Researcher: How does an antibody grip a surface of strands and loops where aromatic rings lie among acidic and basic side chains? Covering the rings can also take water away from the charges. Our target is a DUF2963 domain-containing protein from Phytoplasma.

Its sequence is: MTKKIMYKADDKTIDFIVEYNDKGQRIKEIDYKPDGKTIHYISEFNDKGQKIKEITYYPNGKTIHYISEFNDKGQMIKEIFYCIDGETIDCIEEFNDKGRIIKKIIYRYENKN

The starting Fv, numbered sequentially along each chain, is: VH: EVQLVESGGGLVQPGGSLRLSCAASGFTFSFRDMSWVRQAPGKGLEWVSVIQSSGSTHYADSVKGRFTISRHNSKNTLYLQMNSLRAEDTAVYYCARVVLSHLVWGQGTTVTVSS VL: DIVMTQSPSFLSASVGDRVTITCRASQGVSLNLAWYQQKPGKAPKLLIYAAEFLDSGVPSRFSGSGSGTEFTLTISSLQPEDFATYYCQQGFSLYPFTFGQGTKLEIK

Co-folded model of the target and the binder:
Amino acid sequence: MTKKIMYKADDKTIDFIVEYNDKGQRIKEIDYKPDGKTIHYISEFNDKGQKIKEITYYPNGKTIHYISEFNDKGQMIKEIFYCIDGETIDCIEEFNDKGRIIKKIIYRYENKN
Amino acid sequence: EVQLVESGGGLVQPGGSLRLSCAASGFTFSFRDMSWVRQAPGKGLEWVSVIQSSGSTHYADSVKGRFTISRHNSKNTLYLQMNSLRAEDTAVYYCARVVLSHLVWGQGTTVTVSS
Amino acid sequence: DIVMTQSPSFLSASVGDRVTITCRASQGVSLNLAWYQQKPGKAPKLLIYAAEFLDSGVPSRFSGSGSGTEFTLTISSLQPEDFATYYCQQGFSLYPFTFGQGTKLEIK
Repeated sequence: MTKKIMYKADDKTIDFIVEYNDKGQRIKEIDYKPDGKTIHYISEFNDKGQKIKEITYYPNGKTIHYISEFNDKGQMIKEIFYCIDGETIDCIEEFNDKGRIIKKIIYRYENKN
Repeated sequence: EVQLVESGGGLVQPGGSLRLSCAASGFTFSFRDMSWVRQAPGKGLEWVSVIQSSGSTHYADSVKGRFTISRHNSKNTLYLQMNSLRAEDTAVYYCARVVLSHLVWGQGTTVTVSS
Repeated sequence: DIVMTQSPSFLSASVGDRVTITCRASQGVSLNLAWYQQKPGKAPKLLIYAAEFLDSGVPSRFSGSGSGTEFTLTISSLQPEDFATYYCQQGFSLYPFTFGQGTKLEIK
């Protein structure tokens, strides 16, 4: 597995980081906001170069907001929503090939903090 | 700075053909999904086509079979080949880069199909 | 395809007014909704992504809310430069993206 940091034209500000498998295929990409420091989203790809997963962060770039999963036709099949802490799952939704919800799991997390 | 500059628009008769180009700079073109969106005079935005970084393509039903989206990654250029043009294809055509679930737009090029 | 319907199609308002534009999807799109502003002769400009987050440089008088099928764009105190046409756009699946028909906001 190989990582490569891609910079903007100034050769200082990170644009994105790409990860490759042993066959030289892109499997993961970490995209930053214009500041080159705050993560915007992360993409994952299959061995045909198709996006299969997208991890979207809150504007702080530290806590996961939701994760989207796609089939090989690019159709949304699953979405995982996180609570504001970015670690606790709030809800999982699964979708049919017409984009309609076929399963929804709402998590109740009772925690004394 | 991300720049998308469209060209190749013009006046064409019904049944004619045009090829639009979009010169991209300021980002790693080959890693990005790219799209065409059009806007008829006085009308709203209409998605036309997308080509993914994988090479997979998708078309709106209104243009399927007549329009072909393509890209040349080493030239940082997106293309739209438009054949069998109709009056309803008259529009400003925008080149766009896909970011997450939204678009970053070029300035557009005008296509007029007039009989 | 997921049909996006905006309301109203046309809105007349004065500087300083609070303005709300709604966007309804024919099926759930989760948080995958963007709002664009377009001035005459110009390309659309991103205002809001993921239903609620302002794009860099967008004034704080703009806000977005909603999820699933119903979304709103709000301008808390309308400024002269805000008279434009506004579009919502869904990006629920990797394609196609679809747009609302637009809302033209004019000065009263």

Modeller: Every structure and binding effect here comes from computed models of the complex, and none is measured. Each candidate is compared with the parent sequence, the best design up to that point.

Researcher: Light Leu31, in CDR-L1, rests on target His65, Tyr66 and Phe81. True or false: Leu31Val would boost affinity.

Modeller: True, predicted affinity goes up, and the mutation enters the parent sequence. Valine keeps target Tyr66 and Phe81 but gives up His65. The shorter side chain may fit more comfortably, though the contacts alone don't explain the gain.

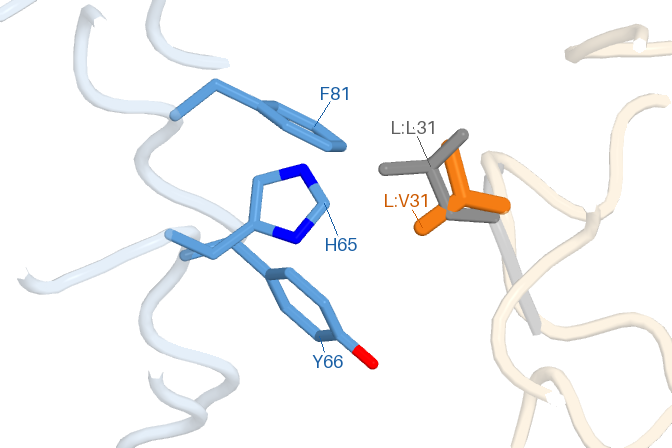
Light Leu31Val, with the old side chain gray, the new one orange, and target His65, Tyr66 and Phe81 blue. Each close-up shows one of several predicted models, with close polar atoms joined by dashes; a bond that most other predictions lack is treated as absent in the text.

Researcher: Heavy Arg32, in CDR-H1, forms salt bridges with target Glu29 and Asp31, touches Phe16 and sits near the like-charged Arg26. Heavy Leu100, in CDR-H3, meets target His40, Tyr41 and Glu54. What's the binding outcome of Arg32Tyr/Leu100Arg?

Modeller: A large predicted reduction. No reliable binding arrangement emerges. Tyrosine cannot form those salt bridges, a plausible cause, but either mutation could contribute.

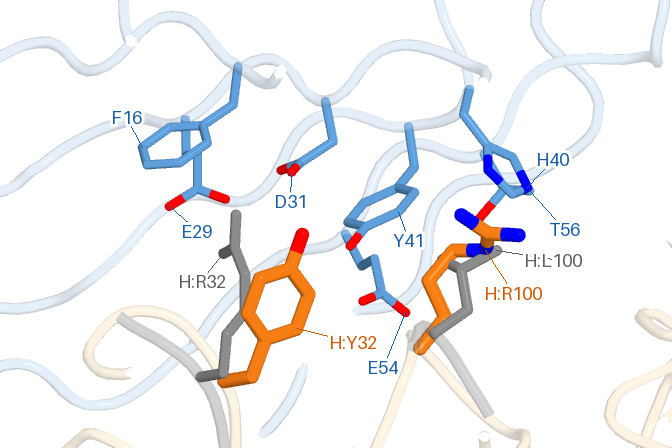
Heavy Arg32Tyr/Leu100Arg laid onto the parent's pose, near target Phe16, Glu29, Asp31, His40, Tyr41 and Glu54.

Researcher: Heavy Val99 only grazes target Tyr41. Assess whether heavy Arg32Asp/Val99Ser, which also replaces the bridging arginine, damages binding.

Modeller: It does; modelled binding suffers badly, and the antibody's placement is uncertain. Aspartate would face two target acids and probably repel them. The serine's share is unknown.

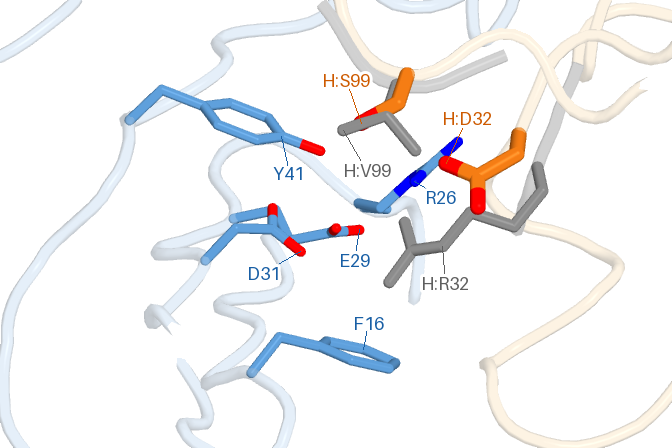
Heavy Arg32Asp/Val99Ser overlaid on the parent's pose, with target Glu29, Asp31 and Tyr41.

Researcher: In CDR-L3, light Phe92 lies against target Met76, Phe95 and Gly99, while light Pro96 has no consistent contact. Is Phe92Asp/Pro96Met likely to strengthen binding?

Modeller: No, it is predicted to weaken it greatly, with no trustworthy pose. A charge probably suits that nonpolar patch poorly, and removing proline may also alter the loop.

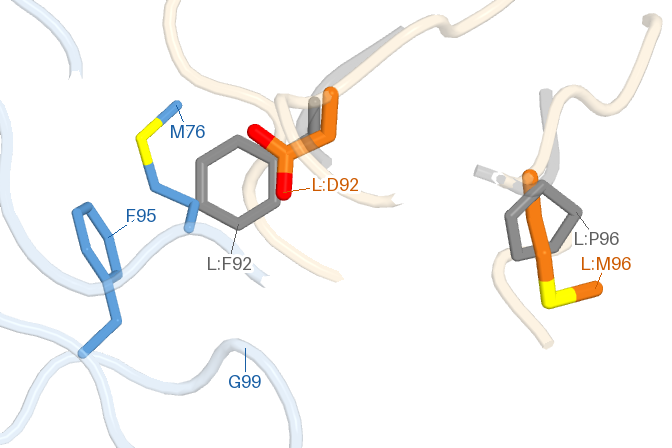
Light Phe92Asp/Pro96Met placed on the parent's pose, beside target Met76, Phe95 and Gly99.

Researcher: Next to that phenylalanine, light Ser93 hydrogen-bonds to the backbone of target Met76. If we make light Phe92Met/Ser93Val, do we lose affinity?

Modeller: Yes, computed affinity falls steeply. Methionine still reaches target Met76 and Phe95, but valine makes no lasting contact. Light Leu94 also loses its packing on target Lys51 and its backbone bond to Gly74, suggesting that these loop residues seat together.

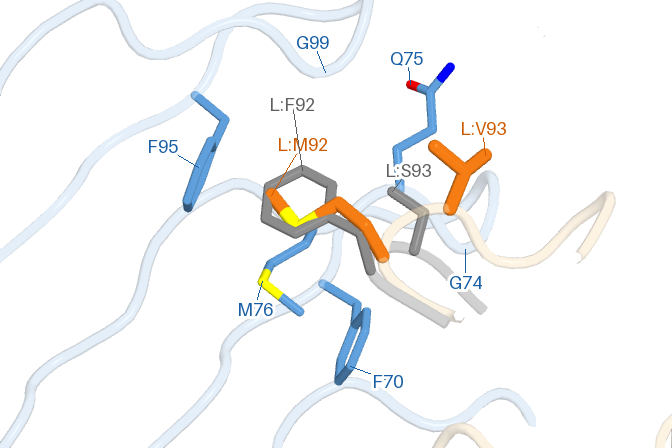
Light Phe92Met/Ser93Val with target Gly74, Met76, Phe95 and Gly99.

Researcher: Heavy Phe27 brushes target Asp15, and light Tyr95 has no regular target partner. Is binding worse or better with heavy Phe27Tyr/light Tyr95Ala?

Modeller: Much worse, in the prediction. The new tyrosine still just brushes Asp15, and alanine finds no steady partner. Yet light Ser93 loses its bond to target Met76, and light Leu94 leaves target Lys51 and Phe70. Light Tyr95 may brace CDR-L3, although this pair cannot isolate its role.

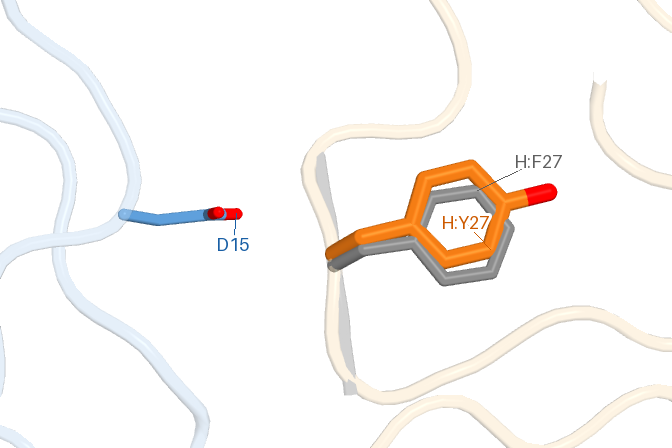
Heavy Phe27Tyr beside target Asp15.

Researcher: Light Phe53, in CDR-L2, contacts target Tyr58, Pro59 and His65, and heavy Arg32 holds its salt bridges. True or false: heavy Arg32Leu/light Phe53Thr would boost affinity.

Modeller: False; expected affinity goes far down, and the complex has no dependable geometry. Losing the charge pairing, the aromatic packing or both could account for it.

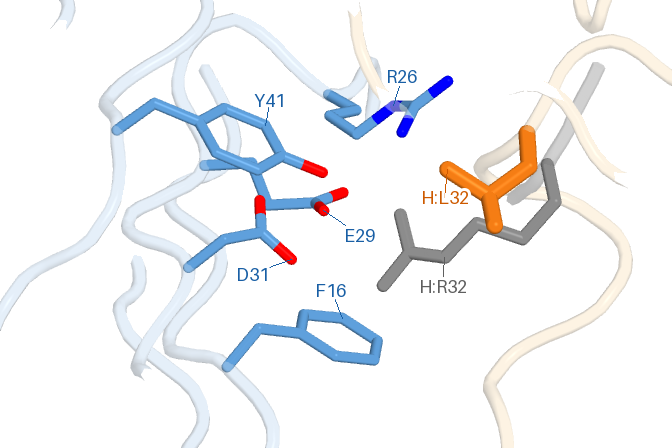
Heavy Arg32Leu superimposed on the parent's pose, with target Phe16, Arg26, Glu29 and Asp31.

Researcher: Heavy Phe31 leans on target Phe16, Val18 and Arg26, with a backbone hydrogen bond to Arg26. Light Asn32 hardly reaches target Tyr66, Met76 and Glu79. What's the outcome of heavy Phe31Leu/light Asn32His?

Modeller: A predicted improvement, and both are carried forward. Leucine keeps all those contacts except Val18. Histidine packs against the residues asparagine only skimmed and hydrogen-bonds to target Glu79. Filling that space with a polar ring may drive the gain, but neither mutation appears alone.

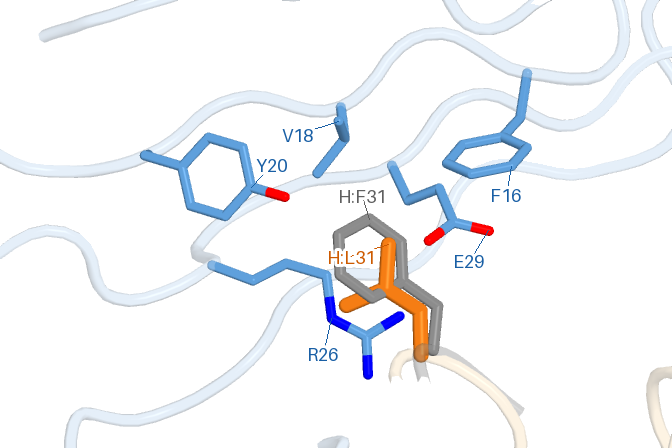
Heavy Phe31Leu with target Phe16, Val18 and Arg26.

Researcher: Light Gln27 hydrogen-bonds to the backbone of target Lys98, and light His32 now bonds to target Glu79. Assess whether light Gln27Lys/His32Glu damages binding.

Modeller: It does; predicted binding suffers severely, with no settled pose. Glutamate beside target Glu79 is probably repelled, and lysine may forfeit the backbone bond.

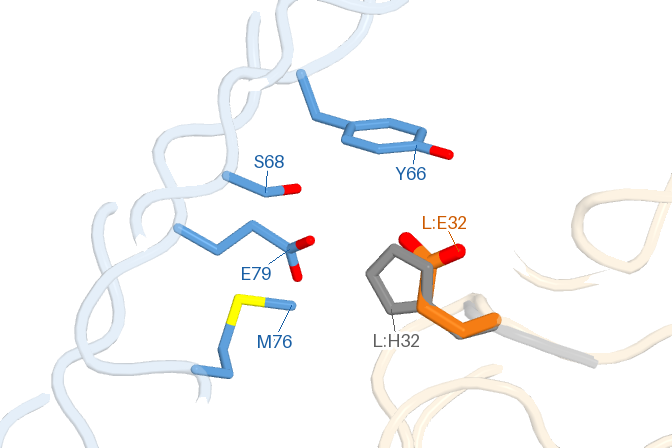
Light His32Glu laid onto the parent's pose, near target Tyr66, Met76 and Glu79.

Researcher: Light Val31 sits on target Tyr66 and Phe81. Light Leu94 contacts target Lys51, Phe70 and Gly74, bonding backbone to backbone with the glycine. Is Val31Ser/Leu94Ile likely to strengthen binding?

Modeller: No, the models have it much weaker. Serine retains only Phe81, isoleucine only Phe70, and heavy Ser54 leaves target Gly49. Isoleucine branches closer to the backbone, which may disturb the pairing, while serine offers less nonpolar surface.

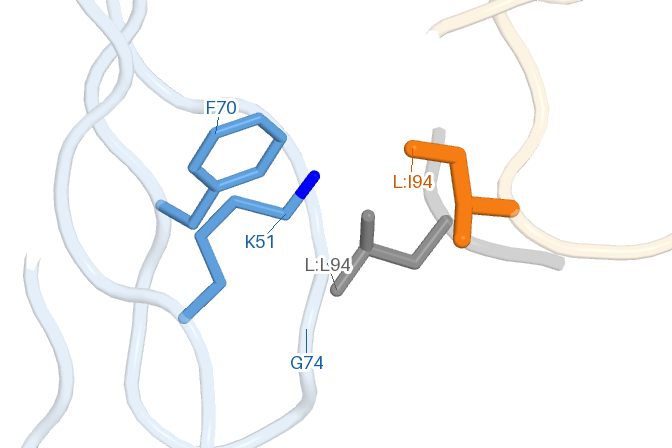
Light Leu94Ile with target Lys51, Phe70 and Gly74.

Researcher: Heavy Ser56, in CDR-H2, skims target Gln50, and light Ser30 hydrogen-bonds to target Glu79. If we make heavy Ser56Arg/light Ser30Thr, do we lose affinity?

Modeller: No, we gain predicted affinity, and both join the parent sequence. Arginine bonds to the backbone of target Asp72 and Lys73 and lies against Lys73. Threonine keeps the Glu79 bond and adds packing on target Phe81 and Phe95. Arginine's reach and threonine's extra methyl could each help.

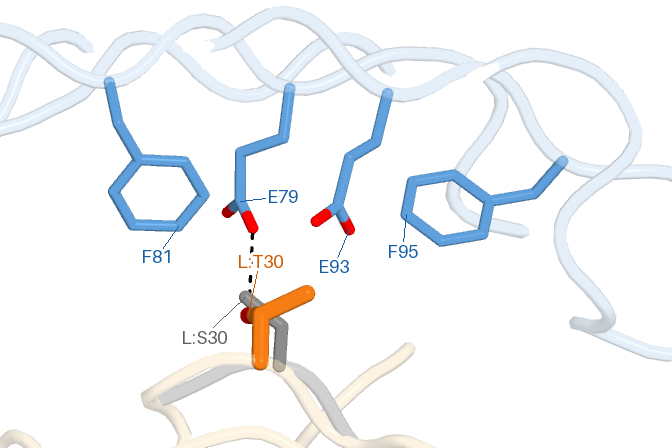
Light Ser30Thr with target Glu79, Phe81 and Phe95.

Researcher: Heavy Leu31 touches target Phe16 and Arg26, and light His32 meets target Tyr66, Met76 and Glu79. Is binding worse or better with heavy Leu31Ile/light His32Gly?

Modeller: Far worse, as computed, and the docking is unresolved. Glycine removes the ring and its hydrogen bond, a likely cost, though isoleucine's different shape may matter too.

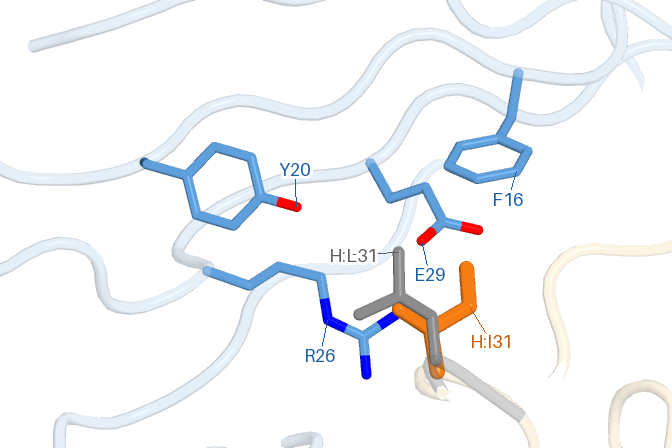
Heavy Leu31Ile overlaid on the parent's pose, with target Phe16, Tyr20, Arg26 and Glu29.

Researcher: Heavy Arg32 touches target Phe16 as well as bridging Glu29 and Asp31. True or false: Arg32Phe alone would boost affinity.

Modeller: False; predicted affinity drops sharply, leaving no credible pose. Here the effect belongs to one position. Tyrosine, aspartate, leucine and phenylalanine all lack the positive charge, so lost salt bridges would fit every candidate that replaces this arginine.

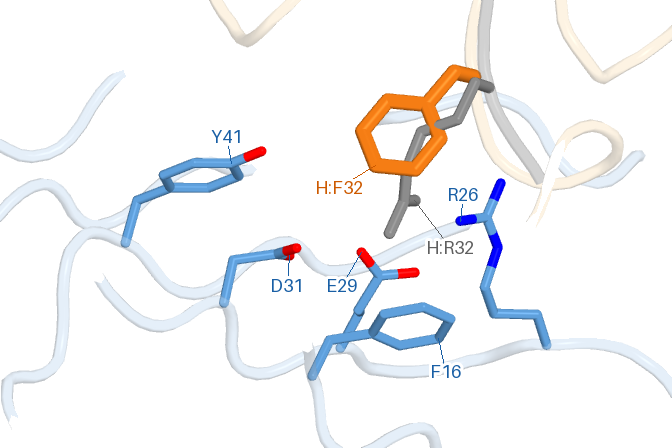
Heavy Arg32Phe placed on the parent's pose, near target Phe16, Glu29 and Asp31.

Researcher: Heavy Leu100 still meets target His40, Tyr41 and Glu54, and light Phe92 covers target Met76, Phe95 and Gly99. What's the outcome of heavy Leu100Phe/light Phe92His?

Modeller: A large reduction in modelled binding. The new phenylalanine keeps Glu54 but trades His40 and Tyr41 for target Tyr66, and histidine loses Met76. Heavy Ser54 leaves target Gly49, and light Leu94 loses both its packing and its bond with target Gly74. Added bulk at one position or polarity at the other may shift the antibody.

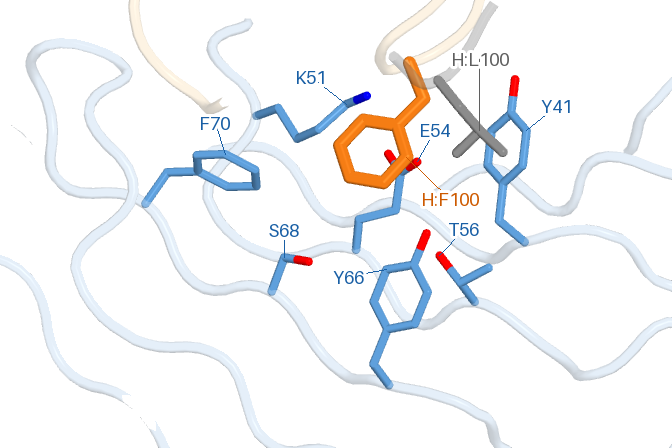
Heavy Leu100Phe with target Tyr41, Glu54 and Tyr66.

Researcher: Light Tyr49, in the framework, hydrogen-bonds to target Lys33. Assess whether Tyr49Arg damages binding.

Modeller: It doesn't; predicted binding is about level, and the parent sequence keeps tyrosine. Arginine loses the bond and brings a like charge near Lys33, but new packing on target His40 may compensate.

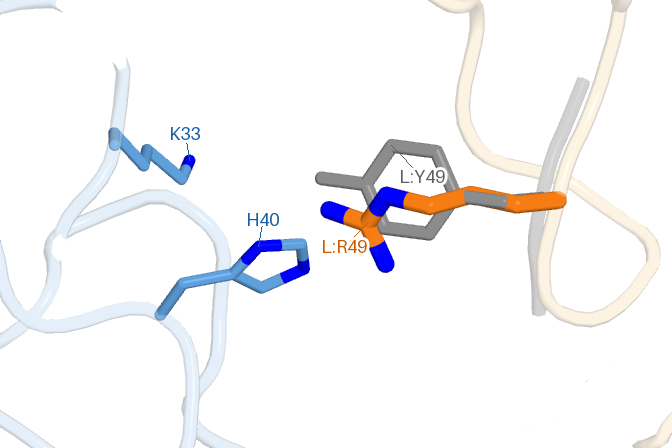
Light Tyr49Arg with target Lys33 and His40.

Researcher: Which design is best overall?

Modeller: The one with heavy Phe31Leu/Ser56Arg and light Ser30Thr/Leu31Val/Asn32His. It is predicted to bind far better than the starting Fv, and its interface is modelled with confidence.

Its sequence is: VH: EVQLVESGGGLVQPGGSLRLSCAASGFTFSLRDMSWVRQAPGKGLEWVSVIQSSGRTHYADSVKGRFTISRHNSKNTLYLQMNSLRAEDTAVYYCARVVLSHLVWGQGTTVTVSS VL: DIVMTQSPSFLSASVGDRVTITCRASQGVTVHLAWYQQKPGKAPKLLIYAAEFLDSGVPSRFSGSGSGTEFTLTISSLQPEDFATYYCQQGFSLYPFTFGQGTKLEIK

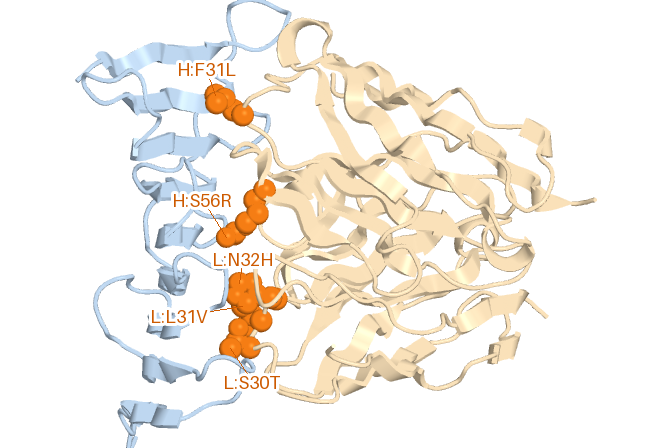
The whole final complex, target pale blue and binder pale orange, with side chains that differ from the start as orange spheres.

Researcher: What does this target want from a binder?

Modeller: The predictions most clearly favor heavy Arg32 facing target Glu29 and Asp31. They also favor an intact CDR-L3, with light Phe92 on target Met76 and Phe95, and light Ser93 and Leu94 bonded to the target backbone. In CDR-L1, they prefer compact light Val31 against the target's aromatic rings, with light Thr30 and His32 both packing and bonding to target Glu79. On the heavy chain, they favor leucines at 31 and 100, and a long hydrogen-bond donor, Arg56, reaching the target loop at Asp72 and Lys73.

They disfavor replacing heavy Arg32, putting acids at light 32 or 92, and stripping the side chain from light His32 or Tyr95. Even conservative changes in CDR-L3 deserve caution. Apart from heavy Arg32 and light Val31, these preferences rest on paired mutations, so each position's share remains an inference.